Side-chain swaps in a nanobody modelled against an IPExxxVDY family protein

The starting design was a 125-residue nanobody (VHH) that sat against strands and loops of its target, an IPExxxVDY family protein from Bacteroidota, using CDR2, nearby framework residues and CDR3. All structures and binding effects were computed, and none was measured.

Target sequence: MGGRQTMKTNFKIISFTELEFNGIELDLHNNYEFVYCKTEISAHQISLYFRKSNRDWAIHAAYQNLCFVLSNYTFLKQIDANPELIEDDFCLSGITFLDSDFRENNYGLMDRTLPNESDDIIFSFESDRVIRVNCETVTLIGDLINET

Starting binder sequence: DVQLVESGGGLVQPGGSLRLSCAASGFTFSSYIMGWFRQAPGKEREFIGAISRSGNITYYAISERGRFTISRDNSKNTLYLQMNSLRPEDTAVYYCAALNRYYRNSQKPSGYAYWGQGTLVTVSS

Structure prediction before any mutation:
């Protein structure tokens, strides 16, 4: 077996932009908008923030805000948004797990629900922004709407 | 009228290579994520991979890692599938498709709005 860890997650990837989290299916492409990414280099942590869309079809989204907290990263590669596509930077295009063996030659995404040993997680956006991370944990945090 | 037309299929020996093309018309090609599927006789359509609008990001089914390469040329409204190290198990009708623009819910055929009619690839001695 390889010598690398397997990332620990509290969610499953269902498709390009759909997740299962706490028994709830989340549509991050249609119901949420990317707000910003916070990189804390000295802490080896990166956080990605999403907010519920104001579009009519998102009214039934379960969470108002979502945050991915990627802790103890050992690999981070960021490609900035393409200026010609910056208007679409709020729109997540895909989330995937991908073998670290493909870091140099391929920004490909695989249809994989849970990470394998030595996988990276990749977030890709309609703006061509890419955030690729190998880390110890990827924790999704959300604030439920109407927790009564 | 929206059209997707696949070409480049044919007979190839095991270990060989083949490049499929998909010519698009009748819609704004550069605004769509495009995908490749295949269907072997008696089987369901199987996702091969997809490519982002700009062509900079590719998606591959895990079973096809390393053998297939998807690319696109938006100036020619054409999608490509380069297939290497072909095996008899790759024998199928290959389809290109355009992903639903606003309601992307899966890598399954039901998530795609437009489909080609397919091109046959046969891998045999």
């Amino acid at each position: 077996m390889g010598g690398r860890q397997t990332m620990k997650t509290n969610f499953k990837i269902i498709s390009f932009t759909e997740l299962e989290f706490n028994g709830i299916e989340l549509d991050l492409h249609n119901n949420y908008e990317f707000v910003y990414c916070k990189t804390e280099i000295s802490a080896h942590q990166i956080s990605l923030y999403f907010r519920k869309s104001n579009r009519d079809w998102a009214i039934h989204a379960a969470y108002q805000n979502l945050c991915f907290v990627l802790s103890n990263y050992t690999f981070l590669k960021q490609i900035d948004a393409n200026p010609e596509l910056i208007e679409d930077d709020f729109c997540l295009s895909g989330i995937t797990f991908l073998d670290s063996d493909f870091r140099e030659n391929n920004y490909g995404l695989m249809d994989r629900t849970l990470p394998n040993e030595s996988d990276d997680i990749i977030f890709s956006f309609e703006s061509d922004r890419v955030i690729r991370v190998n880390c110890e944990t990827v924790t999704l945090i959300g604030d439920l709407i109407n927790e009564t | 009228d929206v059209q997707l037309v696949e070409s480049g299929g044919g007979l190839v020996q095991p270990g060989g290579s083949l490049r499929l093309s998909c010519a698009a018309s009748g819609f704004t090609f550069s605004s769509y994520i495009m995908g490749w599927f295949r269907q072997a006789p008696g089987k369901e359509r199987e996702f091969i991979g997809a490519i982002s609008r700009s062509g900079n990001i590719t998606y591959y089914a895990i079973s096809e890692r390393g053998r297939f390469t998807i690319s696109r040329d938006n100036s020619k409204n054409t999608l490509y599938l380069q297939m290497n190290s072909l095996r008899p198990e790759d024998t199928a009708v290959y389809y290109c498709a355009a992903l639903n623009r606003y309601y992307r819910n899966s890598q399954k055929p039901s998530g795609y709005a437009y489909w080609g009619q397919g091109t046959l690839v046969t891998v045999s001695s």

Residues were numbered sequentially along each chain, without an antibody scheme. Binder Thr58 and Tyr60 formed backbone hydrogen bonds with target Leu109, while binder Phe47, Tyr59 and Gln107 gathered around target Phe16. Binder Arg53, Arg65 and Arg104 made salt bridges to acidic target residues. Each design was built from, and compared with, the best one so far, termed the incumbent.

The first design carried p.Arg53Asn, replacing a CDR2 arginine that formed salt bridges with target Asp88 and Glu126. This binder was predicted to underperform the incumbent. It could not be placed reliably on the target, but a short, neutral amide was presumably a poor substitute for a positive charge between two carboxylates.

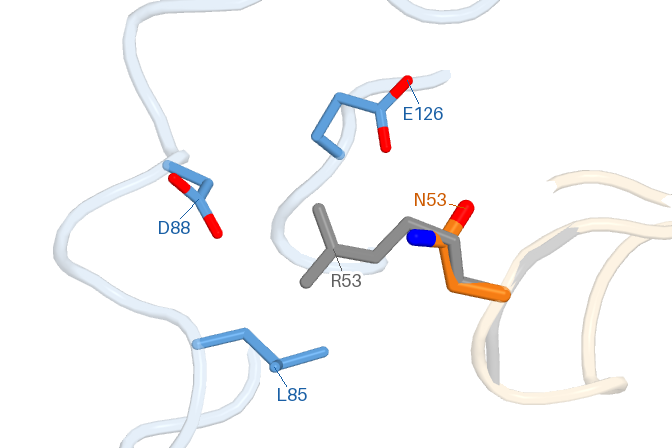
Binder p.Arg53Asn overlaid on the earlier pose, with the old side chain gray, the new one orange, and target Leu85, Asp88 and Glu126 blue. In every panel, a dashed line is a polar contact in that particular model; only those that persist from model to model count as bonds in the text.

In CDR3, p.Arg104Phe replaced an arginine that lay against target His29 and formed a salt bridge with Glu126. The modelling pointed to a loss in affinity. No dependable binding mode emerged, although the inability of phenylalanine to pair with glutamate offered a plausible cause.

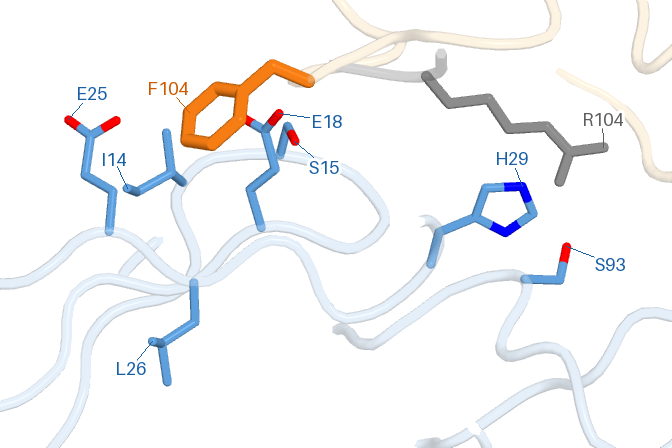
Binder p.Arg104Phe overlaid on the earlier pose, near target Glu18, Glu25 and His29.

The swap p.Tyr59Asn concerned a CDR2 tyrosine resting on target Phe16 and Leu109. It hurt predicted binding. The variant's position was uncertain, but a small polar residue would probably have covered these hydrophobic side chains poorly.

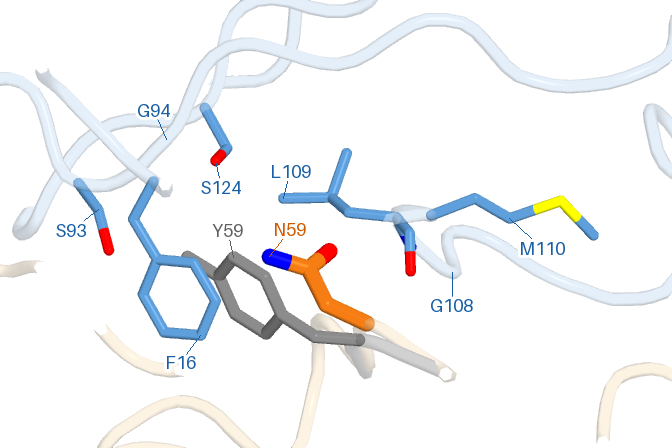
Binder p.Tyr59Asn overlaid on the earlier pose, near target Phe16, Ser93, Leu109 and Ser124.

At the same position, p.Tyr59Val put a branched aliphatic residue in place of the ring touching target Phe16 and Leu109. This change within the binding region was computed to disfavor binding. Again the complex was poorly defined, and the result suggested that hydrophobicity without the reach of tyrosine was insufficient.

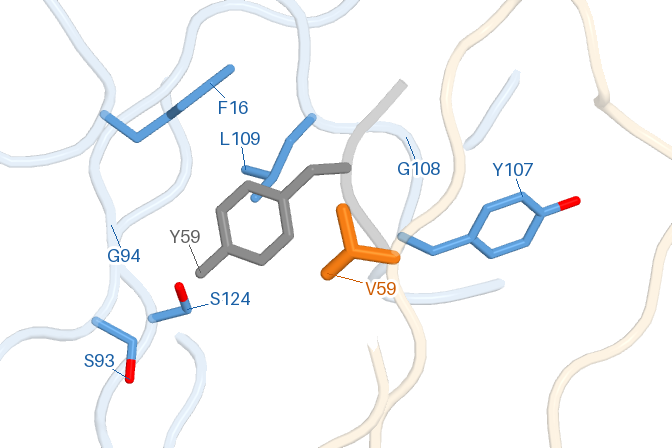
Binder p.Tyr59Val with target Phe16, Ser93, Leu109 and Ser124.

The next design combined p.Ser54Lys and p.Ile57Trp in CDR2, where the serine had hydrogen-bonded to target Asp128 and the isoleucine had contacted target Leu109 and Val130. As a result of the pair, predicted affinity decreased. No trustworthy pose was obtained. The larger side chains may have crowded the interface, but neither swap could be blamed individually.

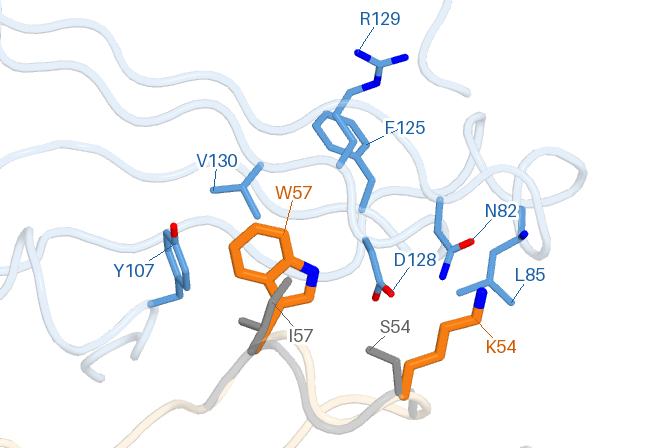
Binder p.Ser54Lys and p.Ile57Trp overlaid on the earlier pose, near target Tyr107, Asp128 and Val130.

In CDR3, p.Ser106Met replaced a serine that had no consistent contact with the target. This binder was predicted to outbind the incumbent by a wide margin, and took its place. The methionine settled against target Phe16, and its long, flexible, nonpolar side chain probably buried aromatic surface that serine could not reach.

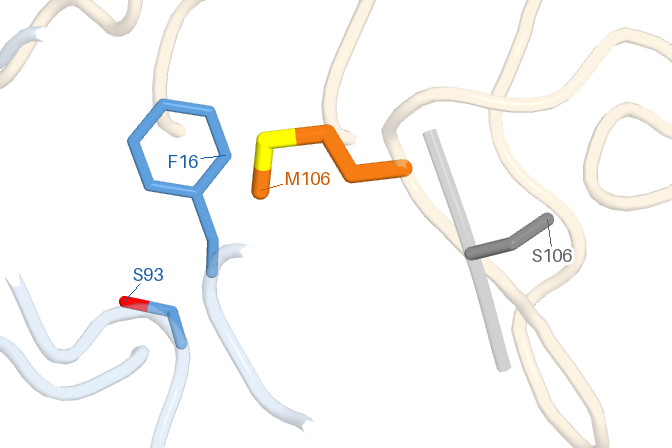
Binder p.Ser106Met with target Phe16 and Ser93, the old binder overlaid on the new pose.

With Met106 carried forward, p.Tyr59Leu replaced a tyrosine that now touched target Phe16, Ser93 and Leu109 and hydrogen-bonded to Ser93 and Ser124. The calculations indicated a large loss in affinity. Leucine contacted target Phe16 and Gly108 but made neither hydrogen bond, which suggested that the site needed a polar tip as well as a nonpolar body.

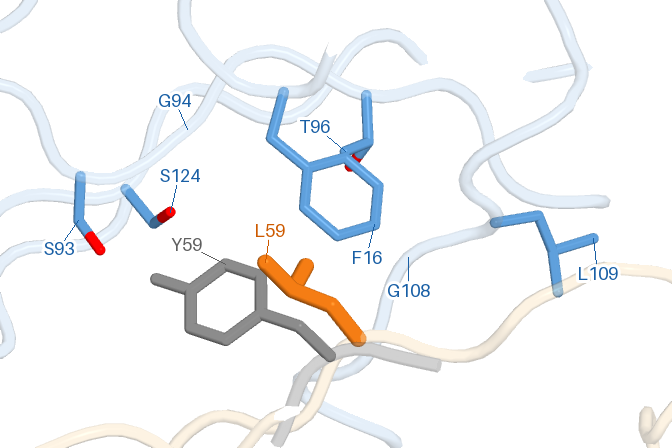
Binder p.Tyr59Leu with target Phe16, Ser93, Gly108 and Ser124.

Another design paired p.Ile33Val in CDR1 with p.Ser54Thr in CDR2. The isoleucine had only grazed target Glu126, and the serine had hydrogen-bonded to target Asp128. Together the swaps helped predicted binding, and both entered the incumbent. Binder Val33 remained at the margin of the interface, while Thr54 kept the hydrogen bond and also rested against the aspartate. The added methyl group may have improved the fit, although neither swap was examined alone.

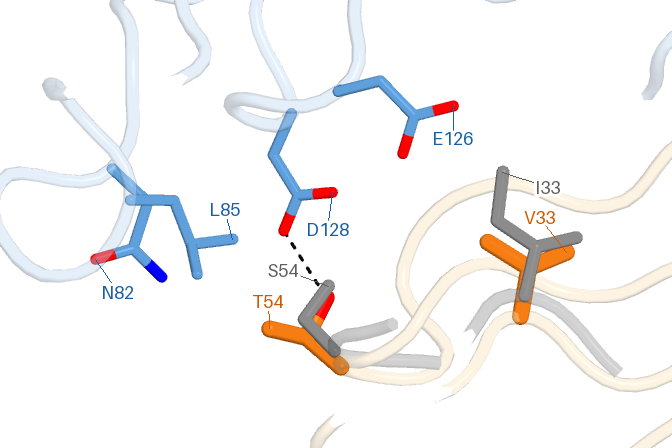
Binder p.Ile33Val and p.Ser54Thr with target Asn82, Leu85, Glu126 and Asp128.

The swap p.Tyr59His exchanged one ring for another where tyrosine touched target Phe16 and hydrogen-bonded to Ser93 and Ser124. In the model, this interface change disfavored binding. Histidine retained only the contact with Phe16, probably because it was too short to bring its polar atoms to the two target serines.

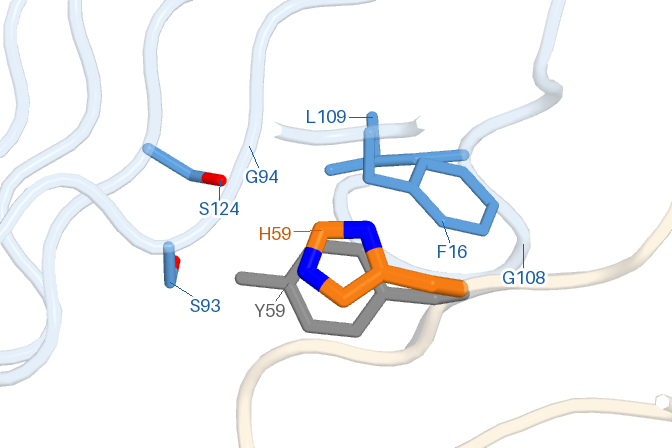
Binder p.Tyr59His with target Phe16, Ser93 and Ser124.

In CDR3, p.Met106Asn replaced the methionine lying against target Phe16. As a result, computed affinity fell sharply. Asparagine only brushed target Phe16 and Ser93. Elsewhere, binder Arg104 lost a hydrogen bond to target His29, and binder Thr58 gained contact with target Tyr107. Like the original serine, asparagine seemed too short and polar to cover the phenyl ring.

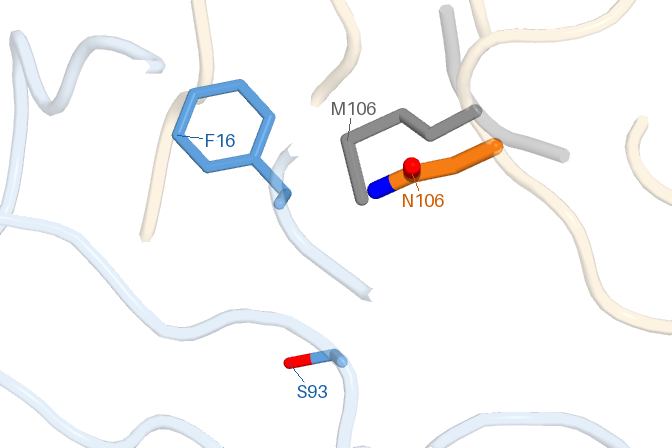
Binder p.Met106Asn with target Phe16 and Ser93.

The adjacent CDR2 swaps p.Ile57Ser and p.Thr58Leu were made together. In the incumbent, the isoleucine touched target Ser124, Asp128 and Val130, and the threonine shared a backbone hydrogen bond with target Gly108. This binder was predicted to fall far short of the incumbent. Its Ser57 had no stable contact, whereas Leu58 met target Tyr107 and made backbone hydrogen bonds with target Gly108 and Leu109. Binder Arg104 also lost its hydrogen bond to target His29. Lost packing at position 57 was a plausible cause, but the two effects could not be separated.

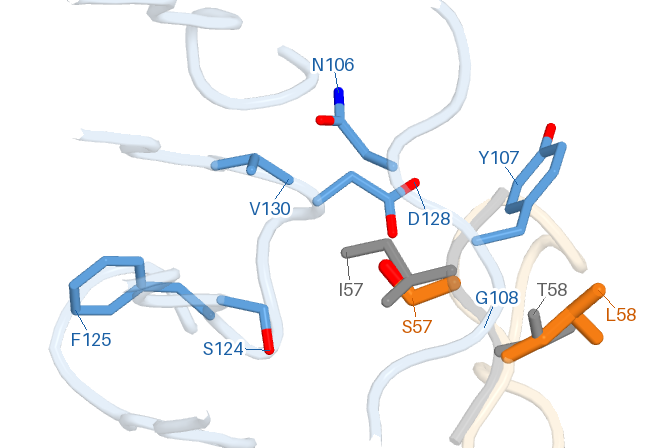
Binder p.Ile57Ser and p.Thr58Leu with target Tyr107, Gly108, Ser124, Asp128 and Val130.

Also in CDR2, p.Asn56Phe replaced an asparagine that hydrogen-bonded to target Asp128. The prediction was a gain in affinity, and this design became the incumbent. Phenylalanine lay against target Ile79, Tyr107 and Asp128. Binder Thr58 gained a backbone hydrogen bond with target Tyr107, while binder Gln107 lost contact with target Ser15. Burial of the ring among nonpolar neighbors probably outweighed the loss of the asparagine's hydrogen bond.

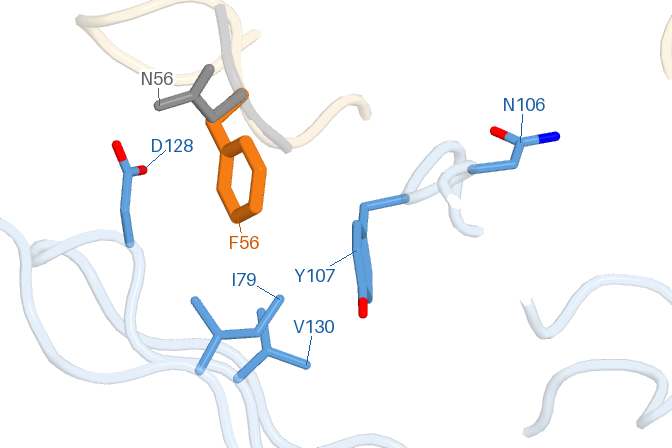
Binder p.Asn56Phe with target Ile79, Tyr107 and Asp128.

With Phe56 retained, p.Arg53Trp replaced an arginine that now formed a salt bridge with target Asp88 and a hydrogen bond to the backbone of Glu126. The swap badly hurt modelled binding. Tryptophan kept that hydrogen bond and contacted target Leu85, Asp88 and Glu126, but the salt bridge disappeared, as did the contacts of binder Ile57 with target Asp128 and Val130. Added bulk apparently could not make up for the charge, and may have disturbed the loop.

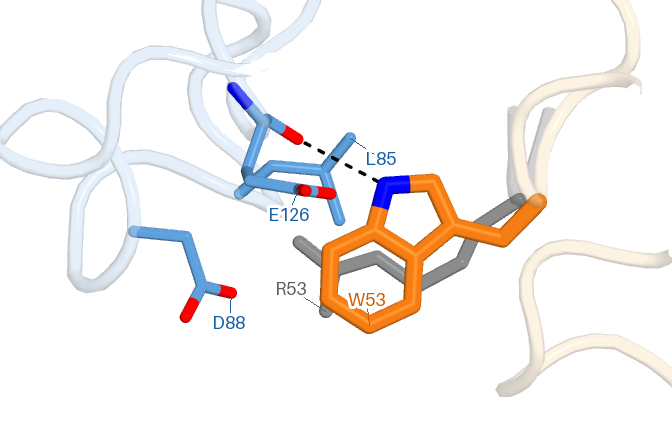
Binder p.Arg53Trp with target Leu85, Asp88 and Glu126.

The swap p.Arg53Lys altered the same arginine, the partner of target Asp88 and the Glu126 backbone. Its predicted influence on binding was roughly neutral, and the incumbent was kept. Lysine preserved the salt bridge without the backbone hydrogen bond, and binder Ser52 gained a hydrogen bond to target Asp128. Taken with the asparagine and tryptophan designs, this suggested that the main requirement was a positive charge within reach of Asp88.

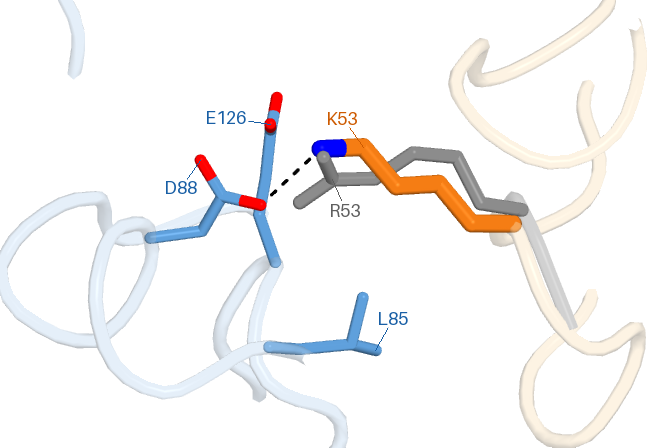
Binder p.Arg53Lys with target Leu85, Asp88 and Glu126.

The swap p.Phe56Tyr added a hydroxyl to the ring that touched target Ile79, Tyr107 and Asp128. Predicted affinity decreased as a result. Tyrosine still met target Ile79 and Asp128 but contacted target Asn106 in place of Tyr107. Binder Ile57 and Gln107 gained contacts with target Ser124 and Ser15, respectively, and binder Ile62 parted from target Arg112. Accommodating the hydroxyl may have drawn the ring away from its aromatic partner.

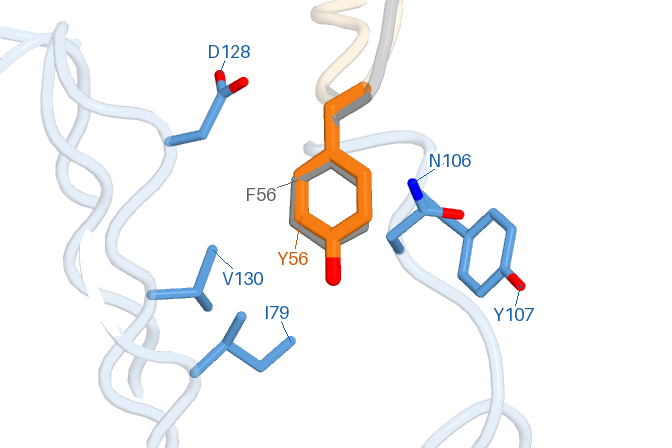
Binder p.Phe56Tyr with target Ile79, Asn106, Tyr107 and Asp128.

In CDR3, p.Tyr103Phe removed the hydroxyl from a ring lying against target Asn30 and Trp57. This binder was predicted to roughly match the incumbent, and the swap was not carried forward. Phenylalanine kept both contacts, and binder Ile57 gained one with target Ser124. The hydroxyl therefore appeared to contribute little here.

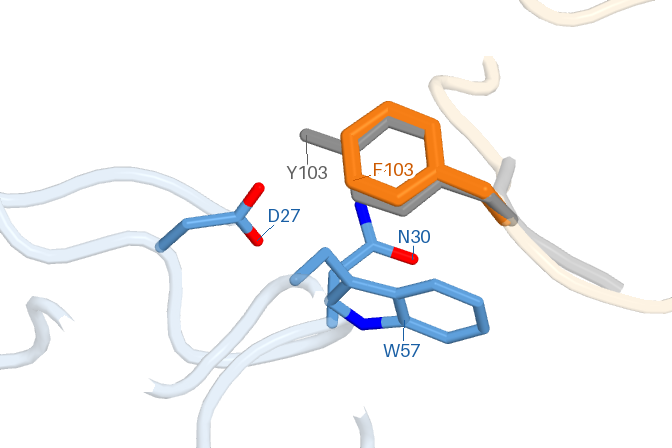
Binder p.Tyr103Phe with target Asp27, Asn30 and Trp57.

The best design overall carried p.Ile33Val, p.Ser54Thr, p.Asn56Phe and p.Ser106Met. It was predicted to bind far better than the starting design, and its interface was modelled with confidence.

Final binder sequence: DVQLVESGGGLVQPGGSLRLSCAASGFTFSSYVMGWFRQAPGKEREFIGAISRTGFITYYAISERGRFTISRDNSKNTLYLQMNSLRPEDTAVYYCAALNRYYRNMQKPSGYAYWGQGTLVTVSS

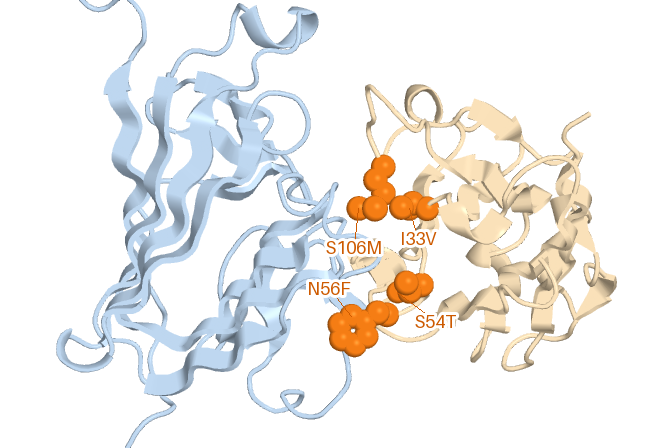
The whole final complex, with the target pale blue, the binder pale orange and the side chains that differ from the start shown as orange spheres.

Overall, the predictions favored a binder that covered two nonpolar areas of the target. At target Phe16, they favored methionine at binder position 106 together with tyrosine at 59, whose hydroxyl could also reach target Ser93 and Ser124. At target Ile79 and Tyr107, they favored phenylalanine at binder position 56, with the neighboring Ile57 resting on target Leu109 and Val130. Backbone hydrogen bonds from binder Thr58 and Tyr60 to target Tyr107, Leu109 and Asp111 accompanied this packing.

Around these areas, the favored binder offered arginine or lysine at 53 to target Asp88, a small hydroxyl-bearing residue at 54 to target Asp128, and arginine at 104 to target His29 and Glu126. Either tyrosine or phenylalanine served at 103, against target Asn30 and Trp57. The predictions argued against removing the positive charge at binder position 53 or 104, shortening Tyr59, placing a small polar residue at 106 or adding a hydroxyl to Phe56. On the weaker evidence of paired swaps, they also discouraged enlarging positions 54 and 57 together, or combining serine at 57 with leucine at 58.